User: How can a helical minibinder grip a surface where greasy side chains lie among polar groups that are costly to strip of water? My target is a bacterial AtuA-related protein.

Target sequence: MPKVMLKDVCHARSGDKGDTVNLGLLCYDPADYDWVKQHVTAEAVLKHFAPLAKGPARRFELPNLSAFNFLIEHALDGGVTKALMIDGHGKGYSACLLEMMIDCDVAPKGLASRGHPGQPTGEAA

Starting binder, 85 residues: MSKLEKKIKKIEKKAKELKKLMKKKGGEGLEKYQIILNLVERIKKAYKDKEKIIEKYGEEAFENILNAAIGYFDELKDAIEDLKN

The predicted pose of the binder on its target:
């Protein structure tokens, strides 16, 4: 089963307003939009940030740009998050998101065409 | 003119400048430039549809997605500009 790190498939950018975090996620290759849609759900994203982000999380889809936005509420409410996870620029959340490891049956098509060395199809978990 | 519209016009202008720069470098960076052309067109299309997208998802989500795409443009731009003469 292939394991794919999200940073190899997507560009991400974060911003915050109060204790709510917005995470923009854009596929490098439009061919990978459906793969990301299948695997990177709002539930998966919230779980990835648990227990530091309390949620809820919502996902917004913009297929014409092969992109998503995630809105995570109560992401900064813990106090500890400000000190440990966020460097004051919001980039900490997007970098953390991109470290998500995804177990999948089929690797994203765009990753294979880019010749990425770490993602052979069929590799056991 | 909104902040986002100004950013889009800036990346359009920059993409034209990058075309000239790439030609001077003998075509190195062509693949990244093709990605830039496609990306700018997709950003423009999304912005033309902004009212429908904002109605469906809200203004904040729309702006965040577009700003993420503009951030990717900046990465590609920097990569082309870092190619030596």
């Amino acid at each position: 089963m292939p394991k794919v790190m999200l940073k190899d498939v997507c560009h991400a950018r974060s911003g915050d307003k109060g204790d709510t975090v917005n995470l923009g996620l854009l596929c490098y290759d439009p061919a990978d939009y459906d793969w990301v849609k299948q695997h990177v759900t709002a539930e998966a994203v919230l779980k990835h940030f648990a227990p530091l982000a309390k949620g809820p999380a919502r996902r917004f889809e913009l297929p014409n740009l092969s992109a998503f936005n995630f809105l995570i509420e109560h992401a900064l409410d813990g106090g500890v998050t400000k000190a440990l996870m966020i460097d004051g620029h919001g980039k900490g959340y997007s970098a953390c998101l991109l470290e998500m490891m995804i177990d999948c049956d089929v690797a994203p098509k765009g990753l294979a065409s880019r010749g990425h060395p770490g993602q052979p199809t069929g590799e056991a978990a | 003119m909104s902040k986002l519209e100004k950013k889009i016009k800036k990346i359009e202008k920059k993409a034209k400048e990058l075309k000239k720069l790439m030609k001077k470098k003998g075509g190195e960076g062509l693949e990244k430039y093709q990605i830039i052309l496609n990306l700018v067109e997709r950003i423009k299309k999304a912005y033309k549809d902004k009212e429908k997208i904002i109605e469906k998802y809200g203004e904040e989500a729309f702006e965040n997605i577009l700003n993420a795409a503009i951030g990717y443009f900046d990465e590609l731009k920097d990569a082309i500009e870092d190619l030596k003469n």

Model: It has to cover the nonpolar patches while giving buried polar groups new partners. Every structure and outcome here is computed, and none reflects a measured affinity. Initially, binder helix 3 lies across target strands, with Y72 against the target's H11, L26 and Y28, while R42 in helix 2 hydrogen-bonds to the backbone of target L65. Each variant is compared with its parent, the best design so far.

User: How would the binder fare with L66E?

Model: Likely far worse than the parent. Binder L66, in helix 3, rests against target L65, and with glutamate there, no reliable complex is predicted. A charge probably suits this greasy spot poorly.

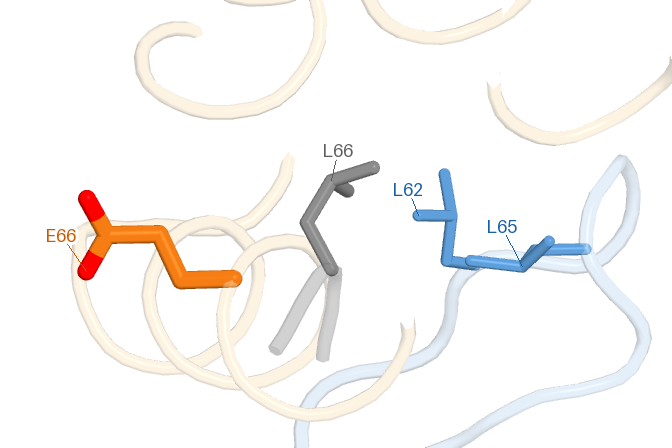
L66E laid onto the parent's pose near target L62 and L65, with the old side chain gray, the new one orange and target residues blue. In every panel, a dashed line is a polar contact in that particular model; some don't hold up in repeat predictions, and the text doesn't count them.

User: Is R42K+Y72R a weaker or stronger partner?

Model: Much weaker, the predictions suggest. The binding mode becomes uncertain. Lysine offers fewer hydrogen-bonding options than R42, and arginine replaces the ring covering target H11, L26 and Y28 with a flexible charge. Either could be responsible.

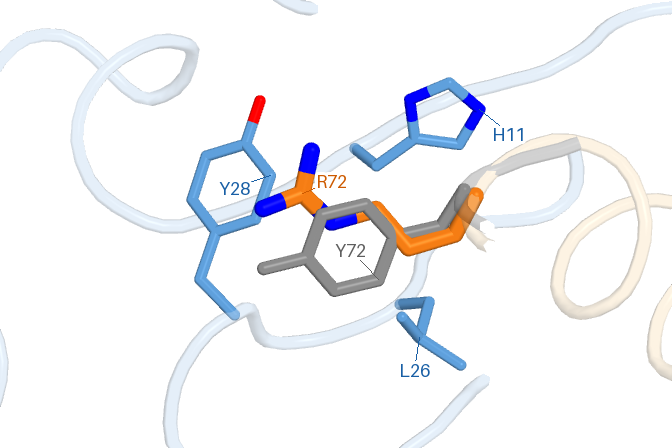
Y72R laid onto the parent's pose near target H11, L26 and Y28.

User: Does A61I make the binder stick better?

Model: Yes, predicted binding improves, and this becomes the parent. In helix 3, alanine touches target F60 and N69. Isoleucine keeps F60 and reaches L71 as the binder repositions, plausibly filling hydrophobic space that a methyl group leaves open.

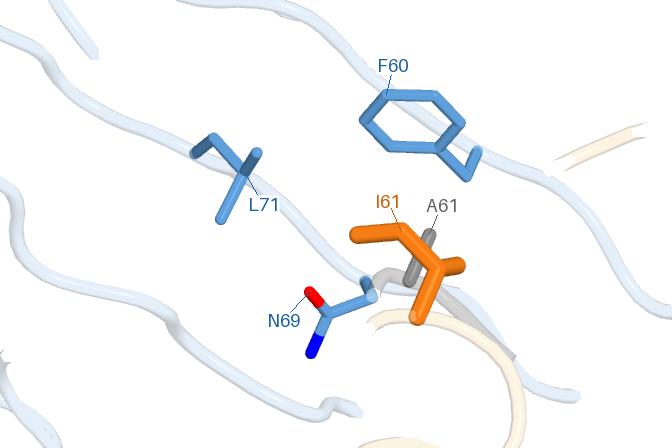
A61I with target F60, N69 and L71.

User: N38S+I61L: keep or toss?

Model: Toss; modelled binding worsens. Position 38, in helix 2, goes from no consistent contact to grazing target P30. Leucine keeps target F60 and L71 and adds N22 and N69, but the pose moves and binder N64 loses its hydrogen bond to N69. Leucine's different branching may be the cause, though serine cannot be excluded.

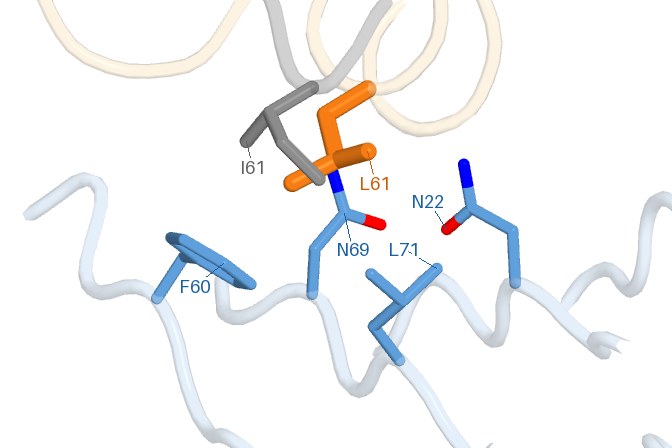
I61L with target N22, F60, N69 and L71.

User: Which way does N64Q+E75S shift affinity?

Model: Downward, in the prediction. Both sit in helix 3. The longer glutamine trades the hydrogen bond to target N69 for one to the R13 backbone, while serine gives up glutamate's bond to target H11. Either loss could matter.

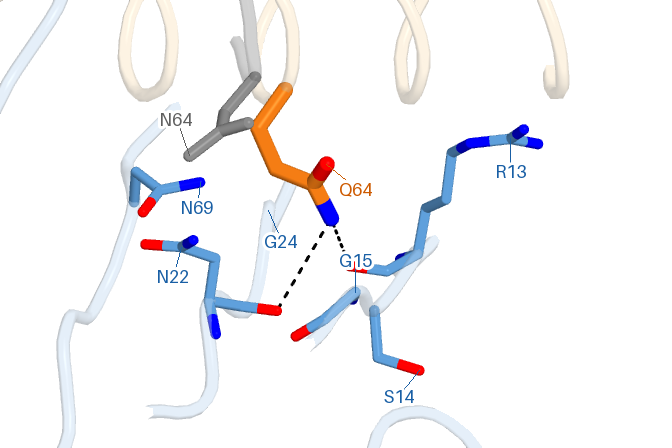
N64Q with target residues including R13, N22 and N69.

User: How would Y57V+E75D compare with the parent?

Model: Likely far better, so both mutations carry forward. Valine, in helix 2, keeps tyrosine's contact with target F60 but drops those with E61. Aspartate exchanges the hydrogen bond to target H11 for a salt bridge with R13. The binder resettles, bringing its I43 against target L65. The charge pairing is an appealing explanation, but this variant cannot separate the two changes.

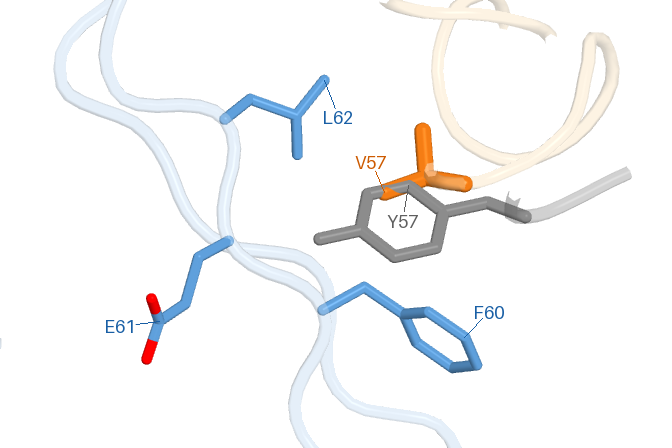
Y57V with target F60, E61 and L62.

User: Does I43K+G71K make a weaker or stronger partner?

Model: A much weaker one, it appears. The prediction finds no dependable arrangement. One lysine replaces the hydrophobic contact with target L65; the other puts a long, positive side chain in helix 3 where glycine skims target H11 and R13. Both look chemically unfavorable.

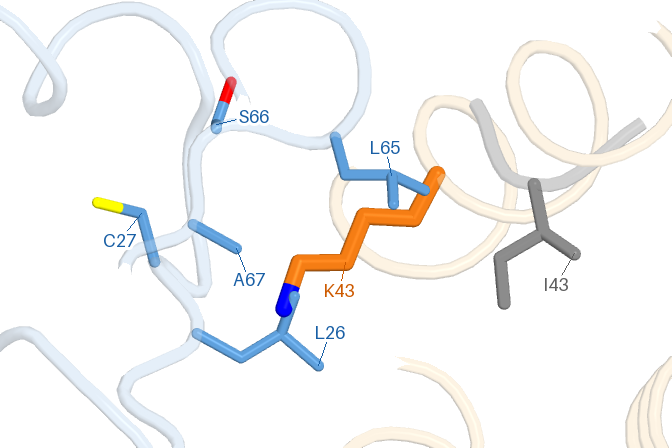
I43K laid onto the parent's pose near target L26, L65 and A67.

User: Does E31Q+R42Q help binding?

Model: No, predicted binding is far worse. Position 31, in helix 2, loses its contact with target R114. In the parent, R42 hydrogen-bonds to the backbones of target C27, Y28 and L65, whereas glutamine bonds only to S66, while still touching P30. Losing that network is a likely contributor.

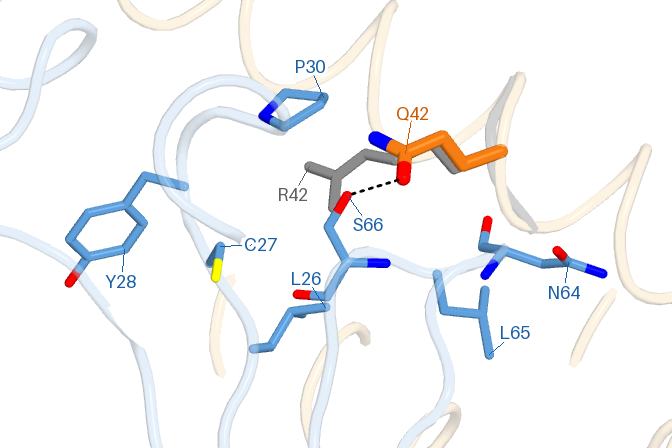
R42Q with target C27, Y28, P30, L65 and S66.

User: Keep or toss L39I+I65V?

Model: Keep; computed binding improves, making this the parent. Position 39, in helix 2, still meets target L26. The smaller valine in helix 3 retains target L62, L65 and A67 but releases G24 and N69. Binder A68 now reaches G24, and Y72 gains the target loop at G118 and P120. The helix may seat better, though neither mutation is tested alone.

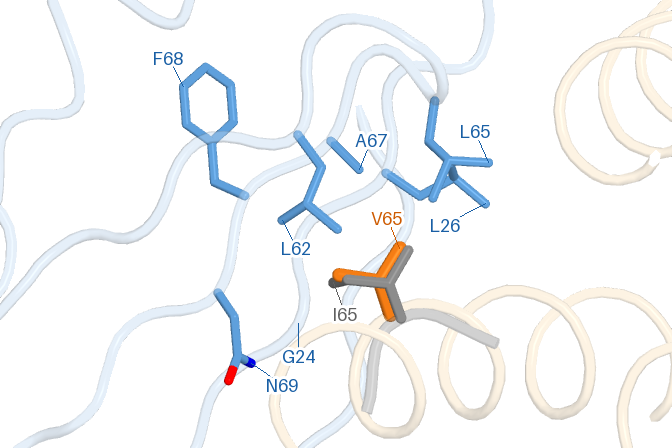
I65V with target G24, L62, L65, A67 and N69.

User: What does D75Q do to affinity?

Model: It likely lowers it. Neutral glutamine touches target H11 instead of pairing with R13 and resting on P120. Binder Y72 and L76 also lose their hold on that loop, suggesting that aspartate helps position its neighbors.

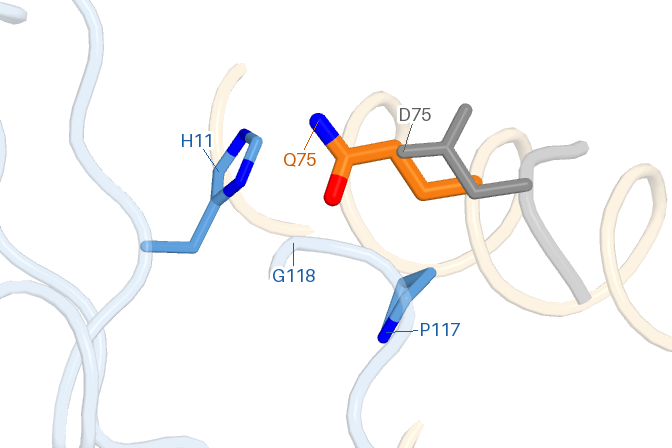
D75Q, with the parent laid onto the new pose, near target H11, P117 and G118.

User: How would the binder do with I43E+D75Y?

Model: Likely far worse than the parent. Glutamate still touches target L65, but sets a charge against a hydrophobic side chain. Tyrosine forfeits the R13 salt bridge and finds no stable partner. The pose shifts, and binder N64 lets go of target N69.

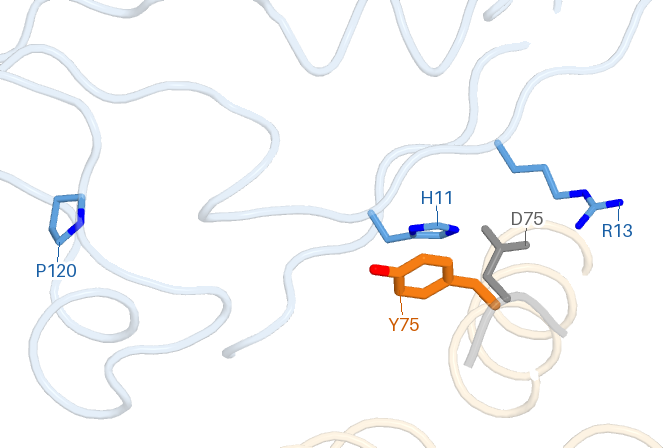
D75Y with target H11, R13 and P120.

User: Is F62Y+A79N weaker or stronger?

Model: Apparently neither, so the parent stays. In helix 3, either ring at 62 meets target L65, while asparagine loses alanine's contacts with target P120 and T121. The salt bridge from binder D75 disappears too, so the contacts do not explain the unchanged prediction.

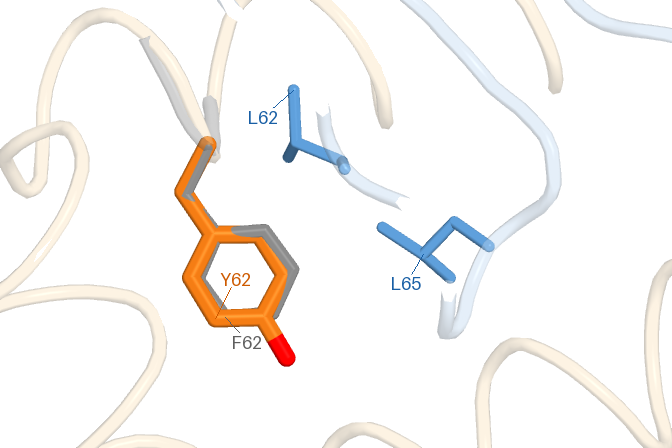
F62Y with target L62 and L65.

User: Does K56V+G71F tighten binding?

Model: No, it is predicted to be far weaker. Position 56, in helix 2, loses only faint contacts with target E61 and P63. Glycine's backbone hydrogen bond to target R13 gives way to phenylalanine leaning on that residue, and the D75 salt bridge is lost. Crowding around R13 is a plausible cause.

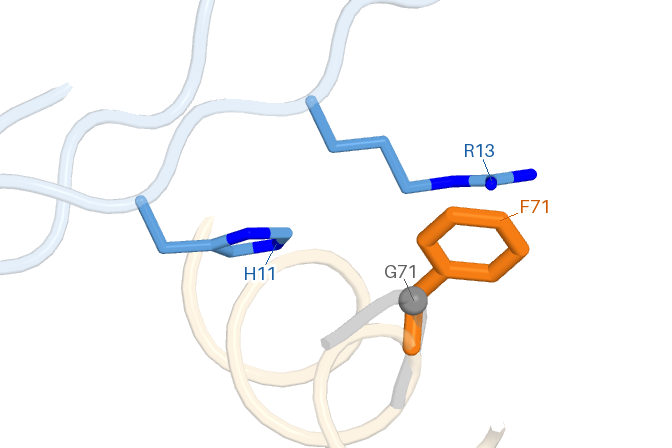
G71F with target H11 and R13.

User: R42M+I53Q: keep or toss?

Model: Toss; expected binding worsens. Methionine preserves contact with target P30, L65 and S66 but cannot make arginine's backbone hydrogen bonds. Glutamine, in helix 2, adds a bond to the target E61 backbone where isoleucine hardly engages. That evidently does not compensate, and binder Y72 also leaves the target loop.

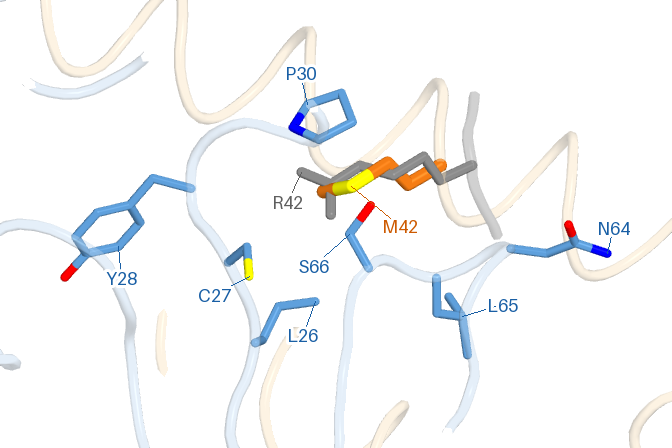
R42M with target C27, Y28, P30, L65 and S66.

User: Which direction does affinity take with R42V+A68V?

Model: Sharply downward, as modelled. Valine at 42 touches target L26 and L65 without arginine's hydrogen bonds. At 68, alanine fits against target R13 and G24, whereas valine meets H11, A12 and G24. The binder moves, and its I39 and I43 lose their contacts. Lost bonds and added bulk could both contribute.

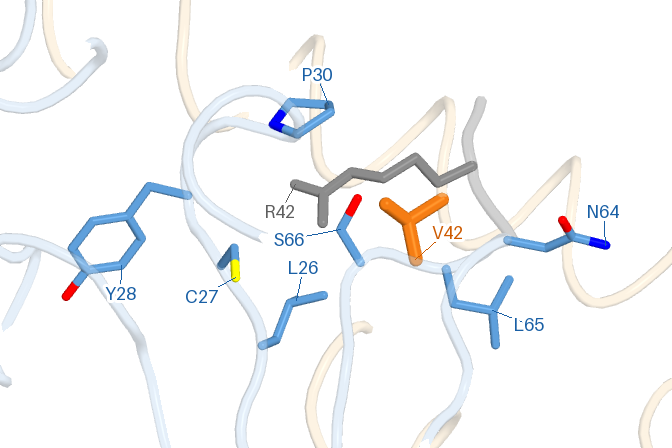
R42V with target L26, C27, Y28 and L65.

User: How would D75E fare against the parent?

Model: Likely far worse. Glutamate keeps the charge, yet loses target R13 and P120 and only brushes H11. With one extra methylene as the sole change, the position seems to need the right reach as well as a negative charge.

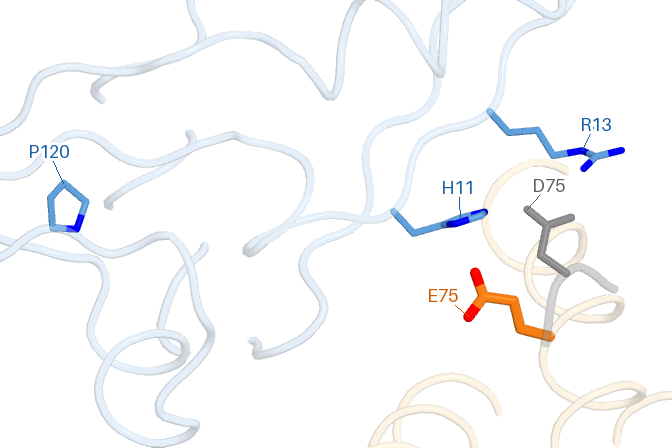
D75E with target H11, R13 and P120.

User: Which design is best overall?

Model: The one carrying L39I+Y57V+A61I+I65V+E75D. It is predicted to bind far better than the start, with a confidently modelled interface.

Its sequence: MSKLEKKIKKIEKKAKELKKLMKKKGGEGLEKYQIILNIVERIKKAYKDKEKIIEKVGEEIFENVLNAAIGYFDDLKDAIEDLKN

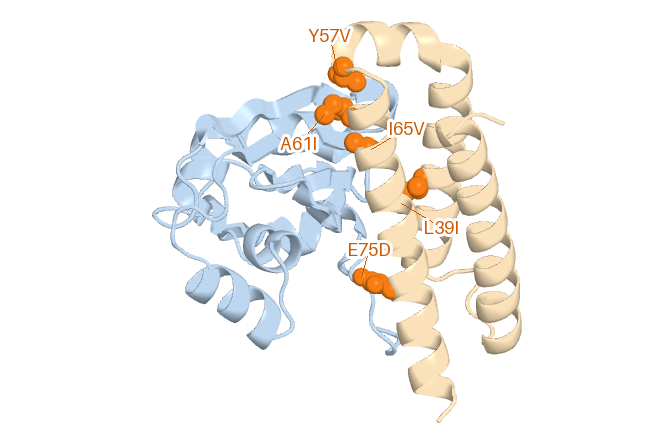
The final complex, with the target pale blue, the binder pale orange and side chains that differ from the start as orange spheres.

User: What does this target want from a binder?

Model: The predictions favor a hydrophobic center with well-placed polar anchors. Binder I61 and V57 cover target F60, with I61 also reaching L71. Binder I43, F62 and V65 surround target L65, and I39 meets L26.

Among the anchors, they favor binder R42 for the target backbone at C27, Y28 and L65, N64 for target N69, and the aromatic Y72 for target H11, Y28 and the G118 loop, although these were only replaced alongside other mutations. Single mutations give firmer support to isoleucine over alanine at 61, and to a short acid at 75 facing target R13.

They disfavor charges beside target L65 and longer side chains at 75. More tentatively, binder positions 68 and 71 should stay small, leaving helix 3 room to lie close to target R13 and G24.